Side-chain swaps in a minibinder against S-adenosylmethionine tRNA ribosyltransferase

Target, bacterial S-adenosylmethionine tRNA ribosyltransferase: MGRAIRTEDDAARSTAAHAERTCASCGRRMPANAGPETKWCSDACRRHKVDDTDRHLERTIDALLDARAATSTICPSDAARAIGGDTWRDLMEPARRAARRMVARGEVEITQGGSVVDPSTAKGPIRIRRPR

Starting minibinder: MSEQKRKDLEELERLLRKIKNAKDKEEFLTYYNVFVMNVTEAMGKPFSFARRYIDRGKELFKTKPSEEARRIAIELVESLLEEFLRQ

Backbone model:
């Protein structure tokens, strides 16, 4: 079955894969068994809803990238530090979550070693840039 | 001036325009903080330098009417731009 002909179900599934649903809180892909109206990937994310600080991190990422050349990258700590406060390090994971939500909306890409990576599975330090 | 300094100046000028055209407090402080971060980096100063200005901007909006806080914050970032240019 390596022929080019696809069933309607295969075509619909392929199209749906391009519009994958993501968790409203953490930005990772929804589990395959999630109901079609479920917005969060877990109870933890349902309880950890996007708040004003999380939206501020998204705007800060936008502002950092808008100020720089289109090929420039930033890291989550740039956004965390720009919001400031004595506890800016506590904003590191929220900044990574913000970046993932922005990837889900097509606003940025996440890279490691210069290569675009899957936000849902990437481990370790990341860079954030505009899509090419 | 050097190529890097010219590029930094262009970026800082874009940020200053966004600060001046900001429609509300959140937008204003977002671009103000990004300006402070970028000018600090461009001058080769440590993050503690930027932190003082970020904290000051926040305090201005807590303690002053919005229009006065904006005016003072713009004066601060214009002064930082002048300091950058003098280097």
């Amino acid at each position: 079955m390596g022929r080019a002909i696809r069933t309607e179900d295969d075509a619909a599934r392929s199209t749906a894969a391009h519009a994958e649903r993501t968790c409203a809180s953490c930005g990772r892909r929804m589990p395959a068994n999630a109901g079609p109206e479920t917005k969060w990937c877990s109870d933890a994310c349902r309880r950890h809803k996007v708040d004003d600080t999380d939206r501020h991190l998204e705007r800060t990422i936008d502002a950092l990238l808008d100020a720089r050349a289109a090929t420039s990258t930033i890291c989550p700590s740039d956004a965390a530090r720009a919001i400031g406060g004595d506890t800016w390090r506590d904003l590191m994971e929220p900044a990574r979550r913000a970046a993932r939500r922005m990837v889900a909306r097509g606003e940025v890409e996440i890279t490691q070693g210069g290569s675009v990576v899957d936000p849902s599975t990437a481990k370790g330090p990341i860079r954030i840039r505009r899509p090419r | 001036m050097s190529e890097q300094k010219r590029k930094d100046l262009e970026e800082l000028e874009r940020l200053l325009r966004k600060i001046k055209n900001a429609k509300d407090k959140e937008e204003f402080l977002t671009y103000y903080n990004v300006f402070v971060m970028n000018v600090t980096e461009a001058m080769g100063k440590p993050f503690s330098f930027a932190r003082r200005y970020i904290d000051r901007g926040k305090e201005l909006f807590k303690t002053k009417p919005s229009e006065e806080a904006r005016r003072i914050a713009i004066e601060l970032v214009e002064s930082l731009l002048e300091e950058f240019l003098r280097q």

All structures and changes in binding described here come from computation, not measurement.

1. In the starting design, binder Glu11 rests against target Ala67 and Arg68, and binder Phe47 against target Arg81 and Trp88. What follows from swapping Glu11 to Asp and Phe47 to Gln? Prediction: The variant ranks worse, so the start remains the working design. Asp11 reaches only Ala67, while Gln47 touches and hydrogen-bonds to Arg81 but loses Trp88. Binder Ile54 also leaves target Ala82. Reduced packing probably explains the decline, though either swap could be responsible.

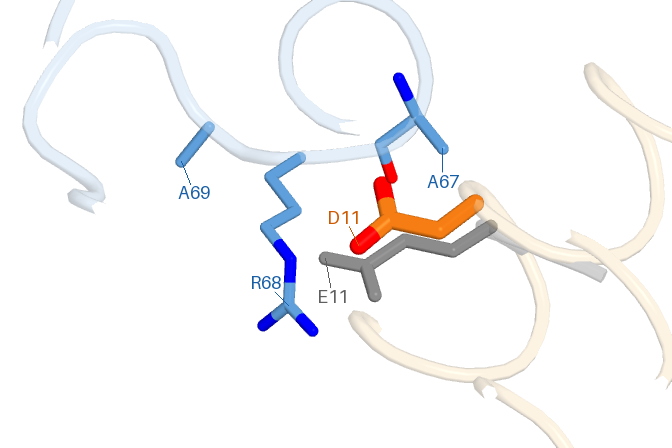
Glu11 to Asp beside target Ala67, Arg68 and Ala69, with the old side chain gray, the new one orange and target residues blue. These views use one predicted model apiece and draw its polar contacts as dashes; the text goes by what most predictions agree on, which may be fewer bonds.

2. Met37, on the binder's second helix, lies against target Arg81 and Ala82. How does Met37 to Gln fare? Prediction: It is predicted to bind more weakly, and Met37 stays. Gln37 hydrogen-bonds to the backbone of target Asp78 but gives up methionine's packing, and binder Val34 and Ile54 lose target Ala63 and Ala82, respectively. The polar bond seems a poor substitute for a nonpolar fit.

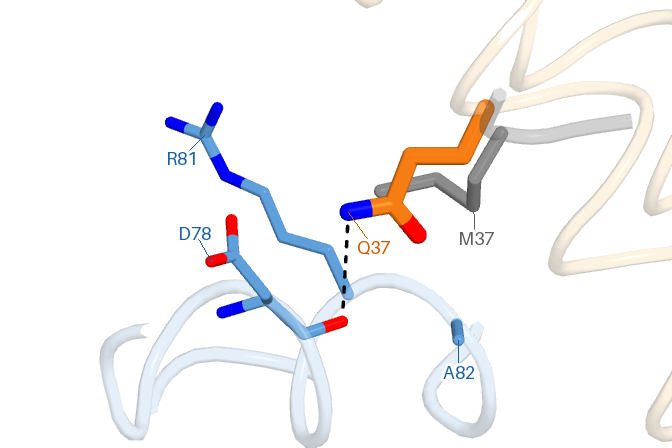
Met37 to Gln with target Asp78, Arg81 and Ala82.

3. Binder Thr30 hydrogen-bonds to target His56, while binder Asn38 only grazes target Leu64, Ala67 and Arg68. What do Thr30 to Glu and Asn38 to Asp do together? Prediction: Predicted binding is far weaker, and both swaps are dropped. The variant cannot be placed reliably on the target, so no contacts explain the result. One possibility is the cost of burying new negative charges beneath the second helix.

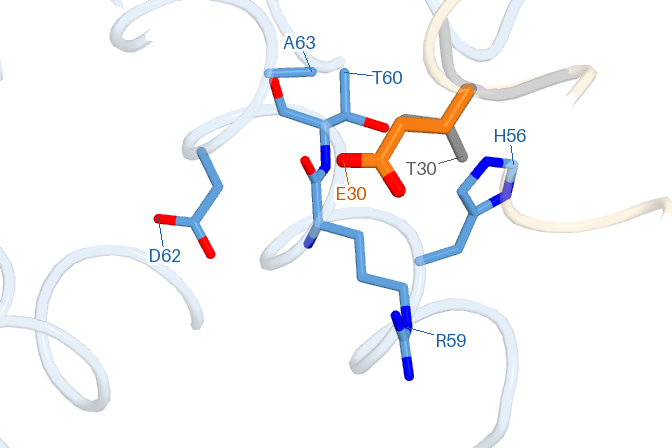
Thr30 to Glu, overlaid on the earlier design's pose, near target His56, Arg59, Thr60, Asp62 and Ala63.

4. Glu11, on the binder's first helix, contacts target Ala67 and Arg68 where a target helix ends. What is the effect of Glu11 to Thr? Prediction: This variant is predicted to bind more tightly and becomes the working design. Thr11 sits against Ala67 and hydrogen-bonds to its backbone. Helix ends expose backbone carbonyls, which may suit threonine's hydroxyl better than the carboxylate of Glu or Asp.

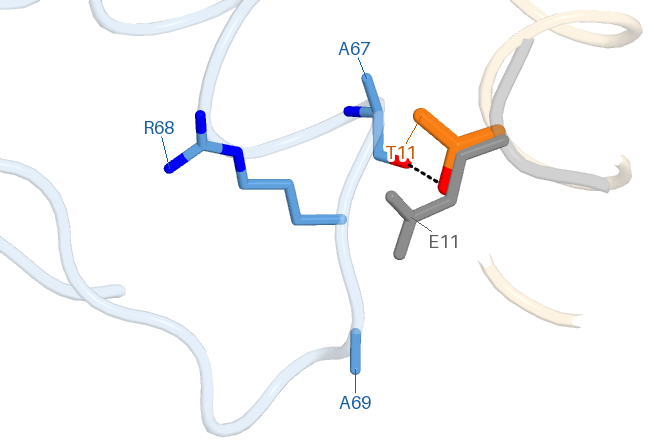
Glu11 to Thr with target Ala67, Arg68 and Ala69.

5. In the working design, Arg51 on the binder's third helix only brushes Gly85 in a target loop. How does Arg51 to Met compare? Prediction: It ranks about the same and is not kept. Met51 leans on target Asp86, and binder Asp55 no longer lies close to that residue's like charge. Both changes look favorable, so the contacts leave the flat outcome unexplained.

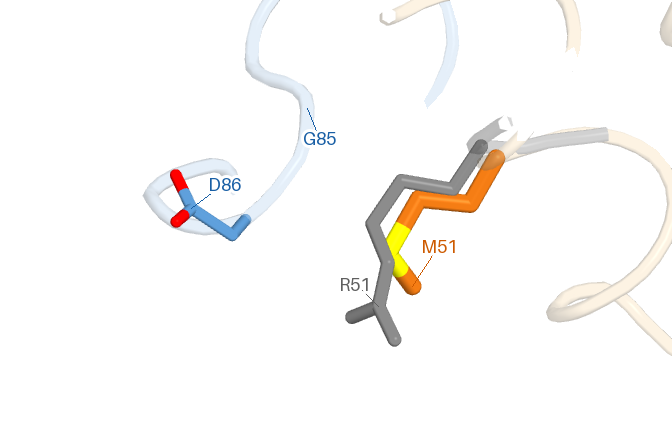
Arg51 to Met with target Gly85 and Asp86.

6. Binder Glu26, on the second helix, now makes only glancing contact with target Arg59, and binder Phe47 meets target Arg81 and Trp88. What comes of Glu26 to Met with Phe47 to His? Prediction: The pair outperforms the working design in silico by a wide margin, and both swaps are carried forward. Met26 stretches along target Asp52, His56 and Arg59. His47 keeps only Arg81, and binder Thr11 loses its backbone hydrogen bond. A flexible nonpolar chain covering the target helix is a plausible source of the gain, but this variant does not separate the swaps.

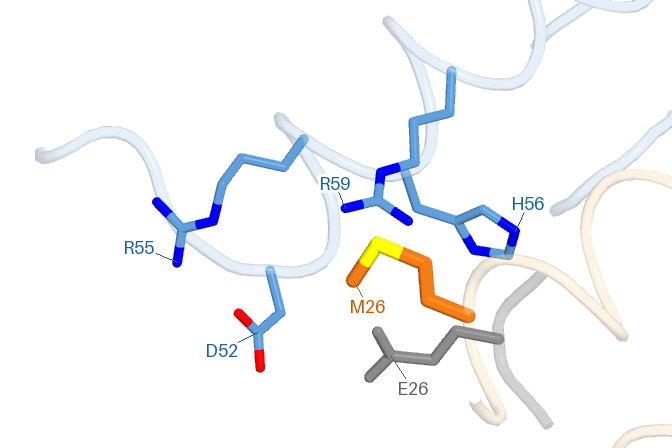
Glu26 to Met with target Asp52, Arg55, His56 and Arg59.

7. With binder Met26 lying along target Asp52, His56 and Arg59, what happens on swapping Met26 to Gln? Prediction: The swap is expected to hurt badly, so Met26 stays. Gln26 touches and hydrogen-bonds to Arg59 but loses Asp52 and His56. Elsewhere, binder Thr11 and Arg14 gain hydrogen bonds to the backbone of target Ala67, while binder Arg51, Asp55 and Lys58 lose contacts around the target loop. Since Gln is close to Met in size, nonpolar character appears to be what matters here.

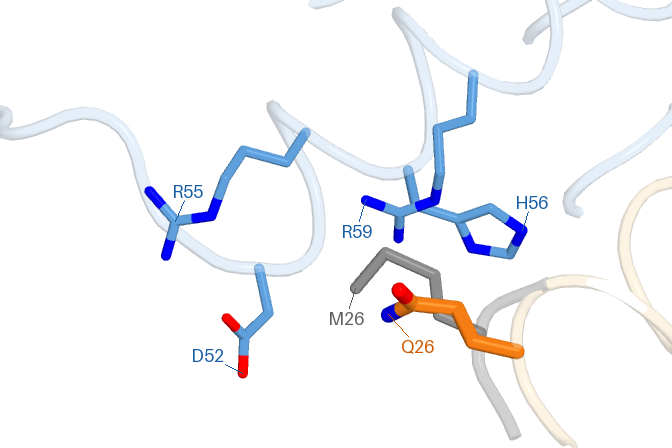
Met26 to Gln with target Asp52, Arg55, His56 and Arg59.

8. Binder Arg51 now touches target Gly85 and Asp86 and forms a salt bridge with the latter, while binder Asp55 holds a like charge near that same aspartate. What do Arg51 to Ala and Asp55 to Asn bring? Prediction: Predicted binding is stronger, and this becomes the working design. Ala51 keeps the Gly85 contact, binder Ile54 gains one, and Asn55 hydrogen-bonds to Asp86. Replacing repulsion with a hydrogen bond may outweigh the lost salt bridge, although neither swap can be credited alone.

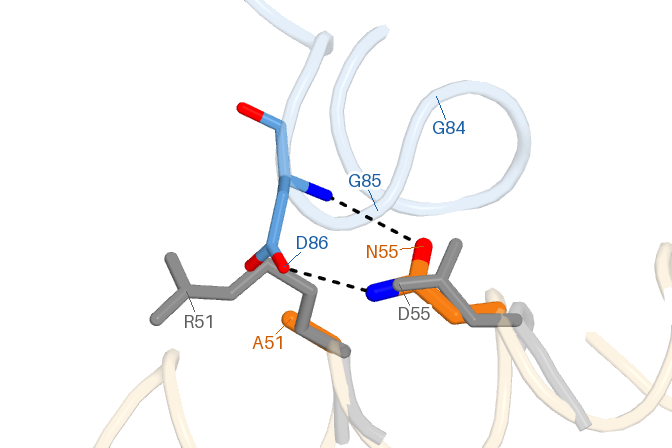
Arg51 to Ala and Asp55 to Asn with target Gly84, Gly85 and Asp86.

9. Binder Arg14 skims target Asp66 and Ala67, and binder His47 rests on target Arg81. How does the design respond to Arg14 to Val and His47 to Trp? Prediction: Predicted binding is about unchanged, and neither swap is kept. Val14 has no lasting contact with the target. Trp47 covers target Arg81, Gly85 and Trp88, but binder Met37 loses Arg81, binder Ala51 loses Gly85, and binder Lys58 loses its hydrogen bond to target Ile83. The larger ring may gain about as much as its neighbors give up.

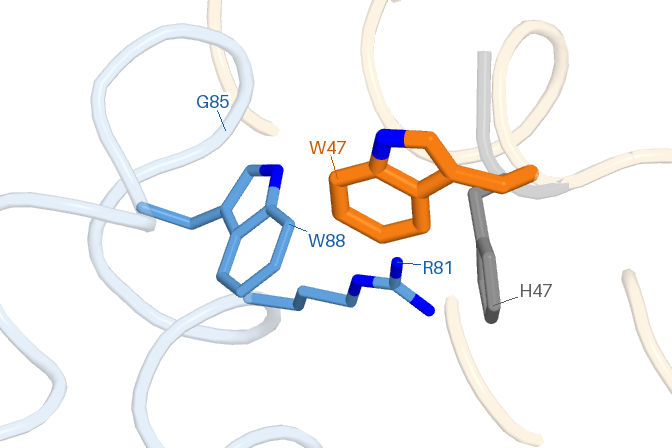
His47 to Trp with target Arg81, Gly85 and Trp88.

10. Binder Thr30 hydrogen-bonds to target His56 and touches target Arg59, while binder Lys58 bonds to the backbone of target Ile83 and Gly84. What about Thr30 to Tyr with Lys58 to Trp? Prediction: The variant ranks far worse and is set aside. No dependable model of the complex emerges. Tyrosine may be too bulky to fit against the target helix, or tryptophan may fail to replace lysine's hydrogen bonds, or both.

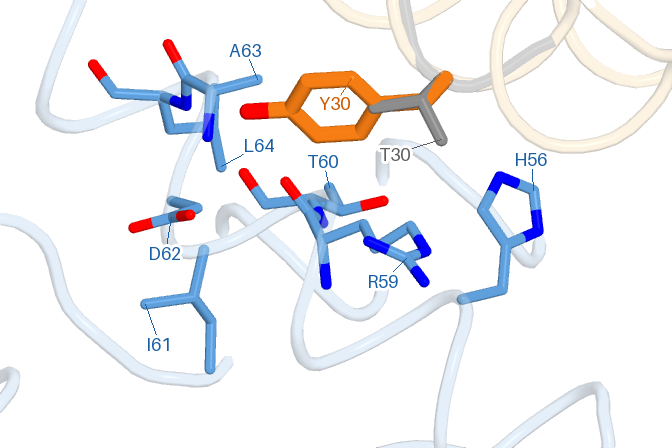
Thr30 to Tyr, overlaid on the earlier design's pose, near target His56, Arg59, Thr60 and Ala63.

11. Binder Ala51 touches target Gly85, and binder Asn55 hydrogen-bonds to target Asp86. Where do Ala51 to Arg and Asn55 to Glu leave the design? Prediction: It ranks about level, so Ala51 and Asn55 remain. Both new side chains lie against Gly85 and Asp86. Arg51 restores the salt bridge, while Glu55 bonds to the Asp86 backbone but brings a like charge close. The added attraction and repulsion may roughly cancel.

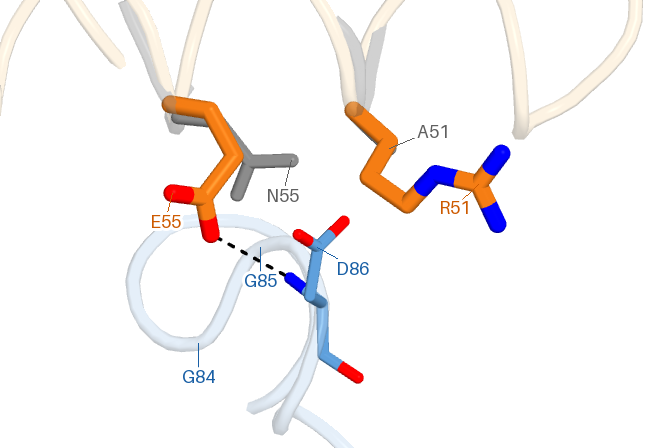
Ala51 to Arg and Asn55 to Glu with target Gly84, Gly85 and Asp86.

12. Ile54, on the binder's third helix, nestles against target Ala82, Ile83 and Gly85. What does Ile54 to Ala do? Prediction: The swap is expected neither to help nor to hurt, and Ile54 stays. Ala54 hardly reaches those residues, so the contacts alone would suggest a loss. This packing apparently contributes less than its extent implies.

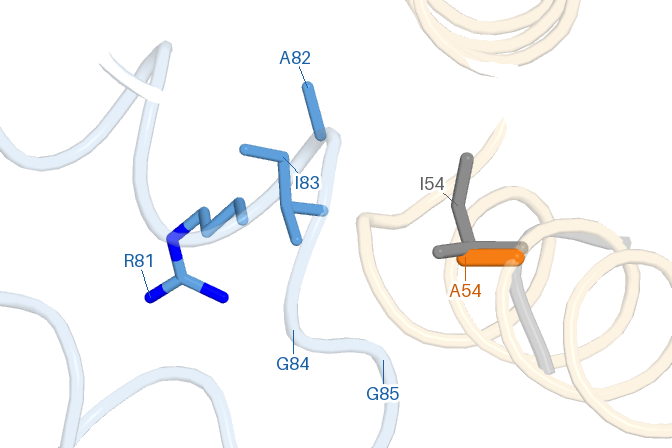
Ile54 to Ala with target Arg81 through Gly85.

13. Binder Val34, on the second helix, fits against target Ala63 and Leu64, and binder Ala51 meets target Gly85. What results from Val34 to Tyr and Ala51 to His? Prediction: The variant underperforms severely in silico and is dropped. Its placement on the target is uncertain. Because binder position 51 accommodates Arg and Met, crowding by Tyr34 is the likelier cause, though that swap is not tested alone.

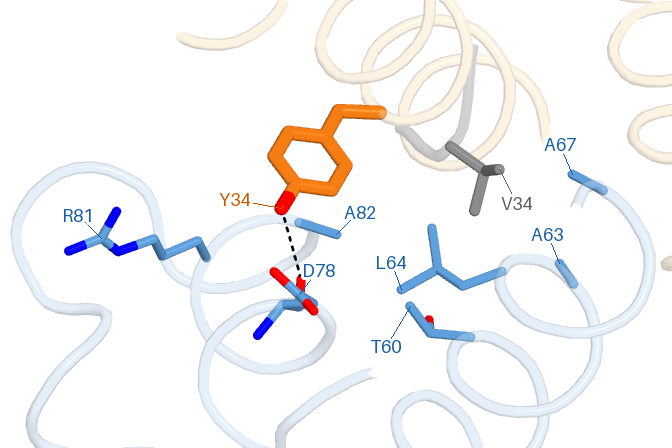
Val34 to Tyr amid target Thr60, Ala63, Leu64, Ala67, Asp78, Arg81 and Ala82.

14. Binder Asn33 touches target Ala82 and hydrogen-bonds to its backbone, next to where binder Val34 meets target Ala63 and Leu64. How do Asn33 to Tyr and Val34 to Phe fare? Prediction: The variant is predicted to bind far more weakly, and the working design stands. There is no trustworthy bound arrangement to inspect. Both variants with a ring at position 34 fare badly, which suggests tight space, but the change at 33 could also contribute.

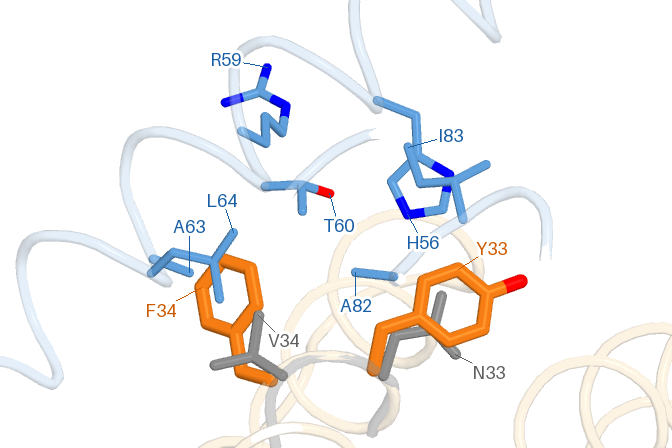
Asn33 to Tyr and Val34 to Phe, overlaid on the earlier design's pose, near target Thr60, Ala63, Leu64, Ala82 and Ile83.

15. Binder Ala51 sits against target Gly85. What is the outcome of Ala51 to Gly? Prediction: Predicted binding stays about the same, and Ala51 is retained. Without the methyl group, Gly51 makes only faint contact with Gly85. That contact seems to be worth little, consistent with the tolerance for Arg and Met here.

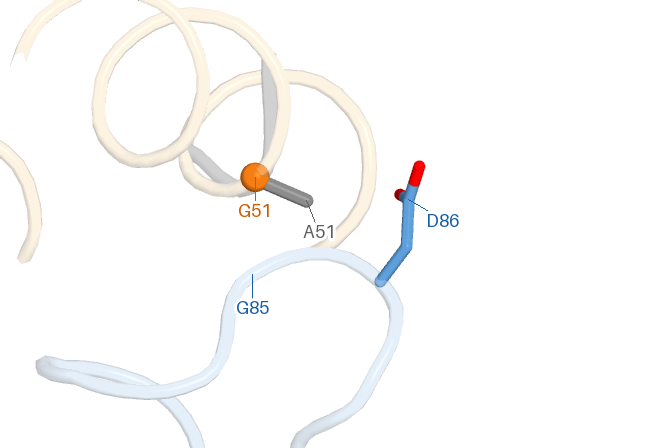
Ala51 to Gly with target Gly85 and Asp86.

16. Leu29, on the binder's second helix, lightly touches target His56. What follows from Leu29 to Asp? Prediction: The variant performs comparably in silico and is not adopted. Asp29 likewise only brushes His56. Farther off, binder His47 gains a hydrogen bond to the backbone of target Gly85, binder Ala51 reaches target Asp86, and binder Lys58 loses its bond to target Gly84. Position 29 is probably peripheral enough for a charge to stay in water.

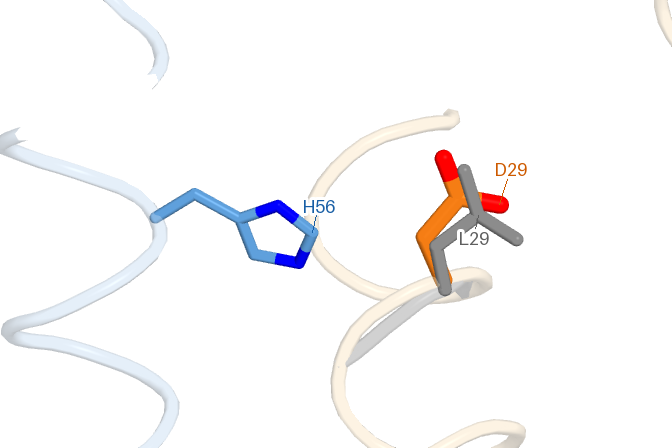
Leu29 to Asp with target His56.

17. Binder Thr30 hydrogen-bonds to target His56 and lies against target Arg59. How does Thr30 to Val compare? Prediction: The two rank about equally, and Thr30 stays. Val30 keeps the Arg59 contact but has no hydroxyl to offer His56. As valine has nearly threonine's shape, compact size may matter more than the hydrogen bond, which would also fit the variants containing Glu30 and Tyr30.

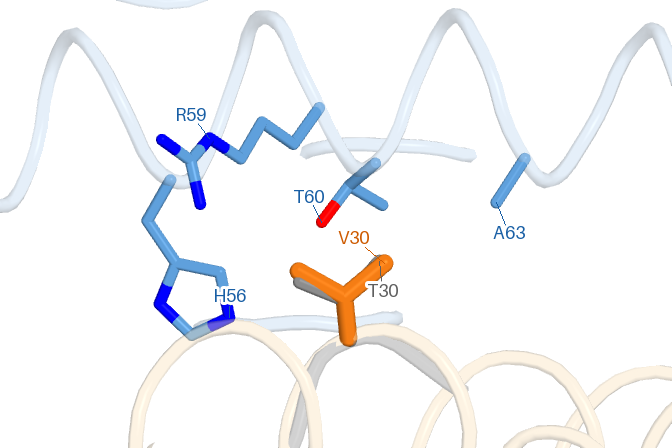
Thr30 to Val with target His56, Arg59, Thr60 and Ala63.

18. Binder Asn55 hydrogen-bonds to target Asp86. What is the effect of Asn55 to His? Prediction: Little change in binding is expected, and Asn55 is kept. His55 bonds to the backbone of Asp86, while binder Lys58 loses its bond to target Gly84. Another largely neutral polar side chain appears to serve about as well beside this aspartate.

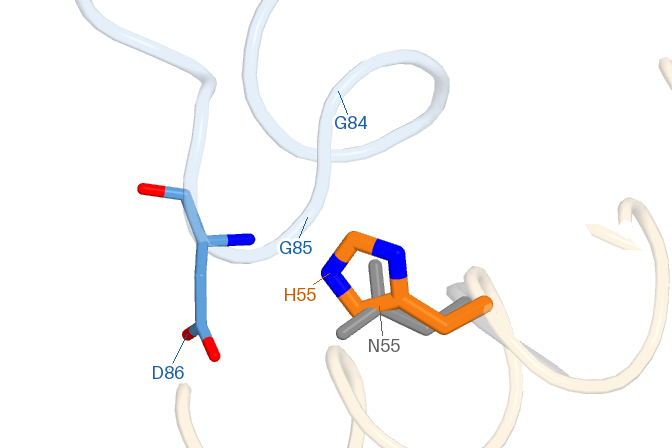
Asn55 to His with target Gly84, Gly85 and Asp86.

The best design overall is variant 8, which carries Glu11 to Thr, Glu26 to Met, Phe47 to His, Arg51 to Ala and Asp55 to Asn. It is predicted to bind far more tightly than the start, and its interface is modelled with confidence.

Final sequence: MSEQKRKDLETLERLLRKIKNAKDKMEFLTYYNVFVMNVTEAMGKPHSFAARYINRGKELFKTKPSEEARRIAIELVESLLEEFLRQ

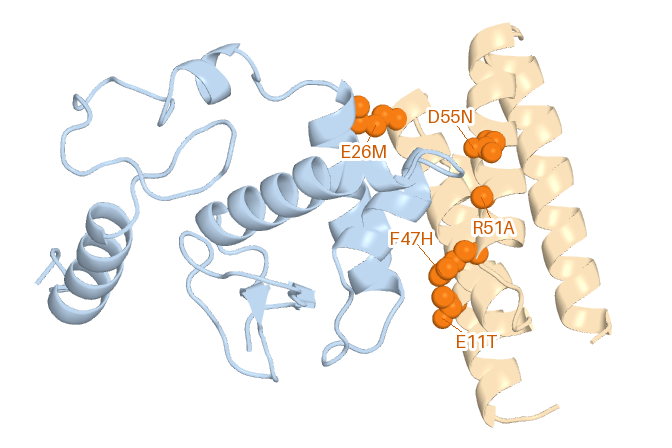
The whole final complex, with the target pale blue, the binder pale orange and the side chains that differ from the start as orange spheres.

Against this target, the predictions favor an interface carried by the binder's second helix. The clearest preferences are for flexible nonpolar side chains: Met26 along target Asp52, Arg55, His56 and Arg59, and Met37 against target Arg81 and Ala82. Glutamine ranks worse at both, especially at 26, despite making hydrogen bonds. Between them, the predictions favor compact binder residues: Thr or Val at 30, Asn at 33 and Val at 34. Aromatic rings at these positions, and acids at 30 and 38, look best avoided, though that evidence comes only from paired swaps. Binder Tyr31 on target Ala63 and the salt bridge from binder Glu41 to target Arg68 complete this face but are untested.

On the flanks, the predictions favor Thr over an acid at binder position 11, beside target Ala67. Near target Asp86, they favor Ala51 with a neutral hydrogen-bonding residue at 55 over the binder's original Arg51 and Asp55, although Arg51 with Glu55 does about as well. Binder position 47 meets target Arg81 with a ring in every working design, and binder Lys58 bonds to the target backbone, but neither is tested alone. Binder positions 14, 29, 51 and 54 appear to leave the most freedom.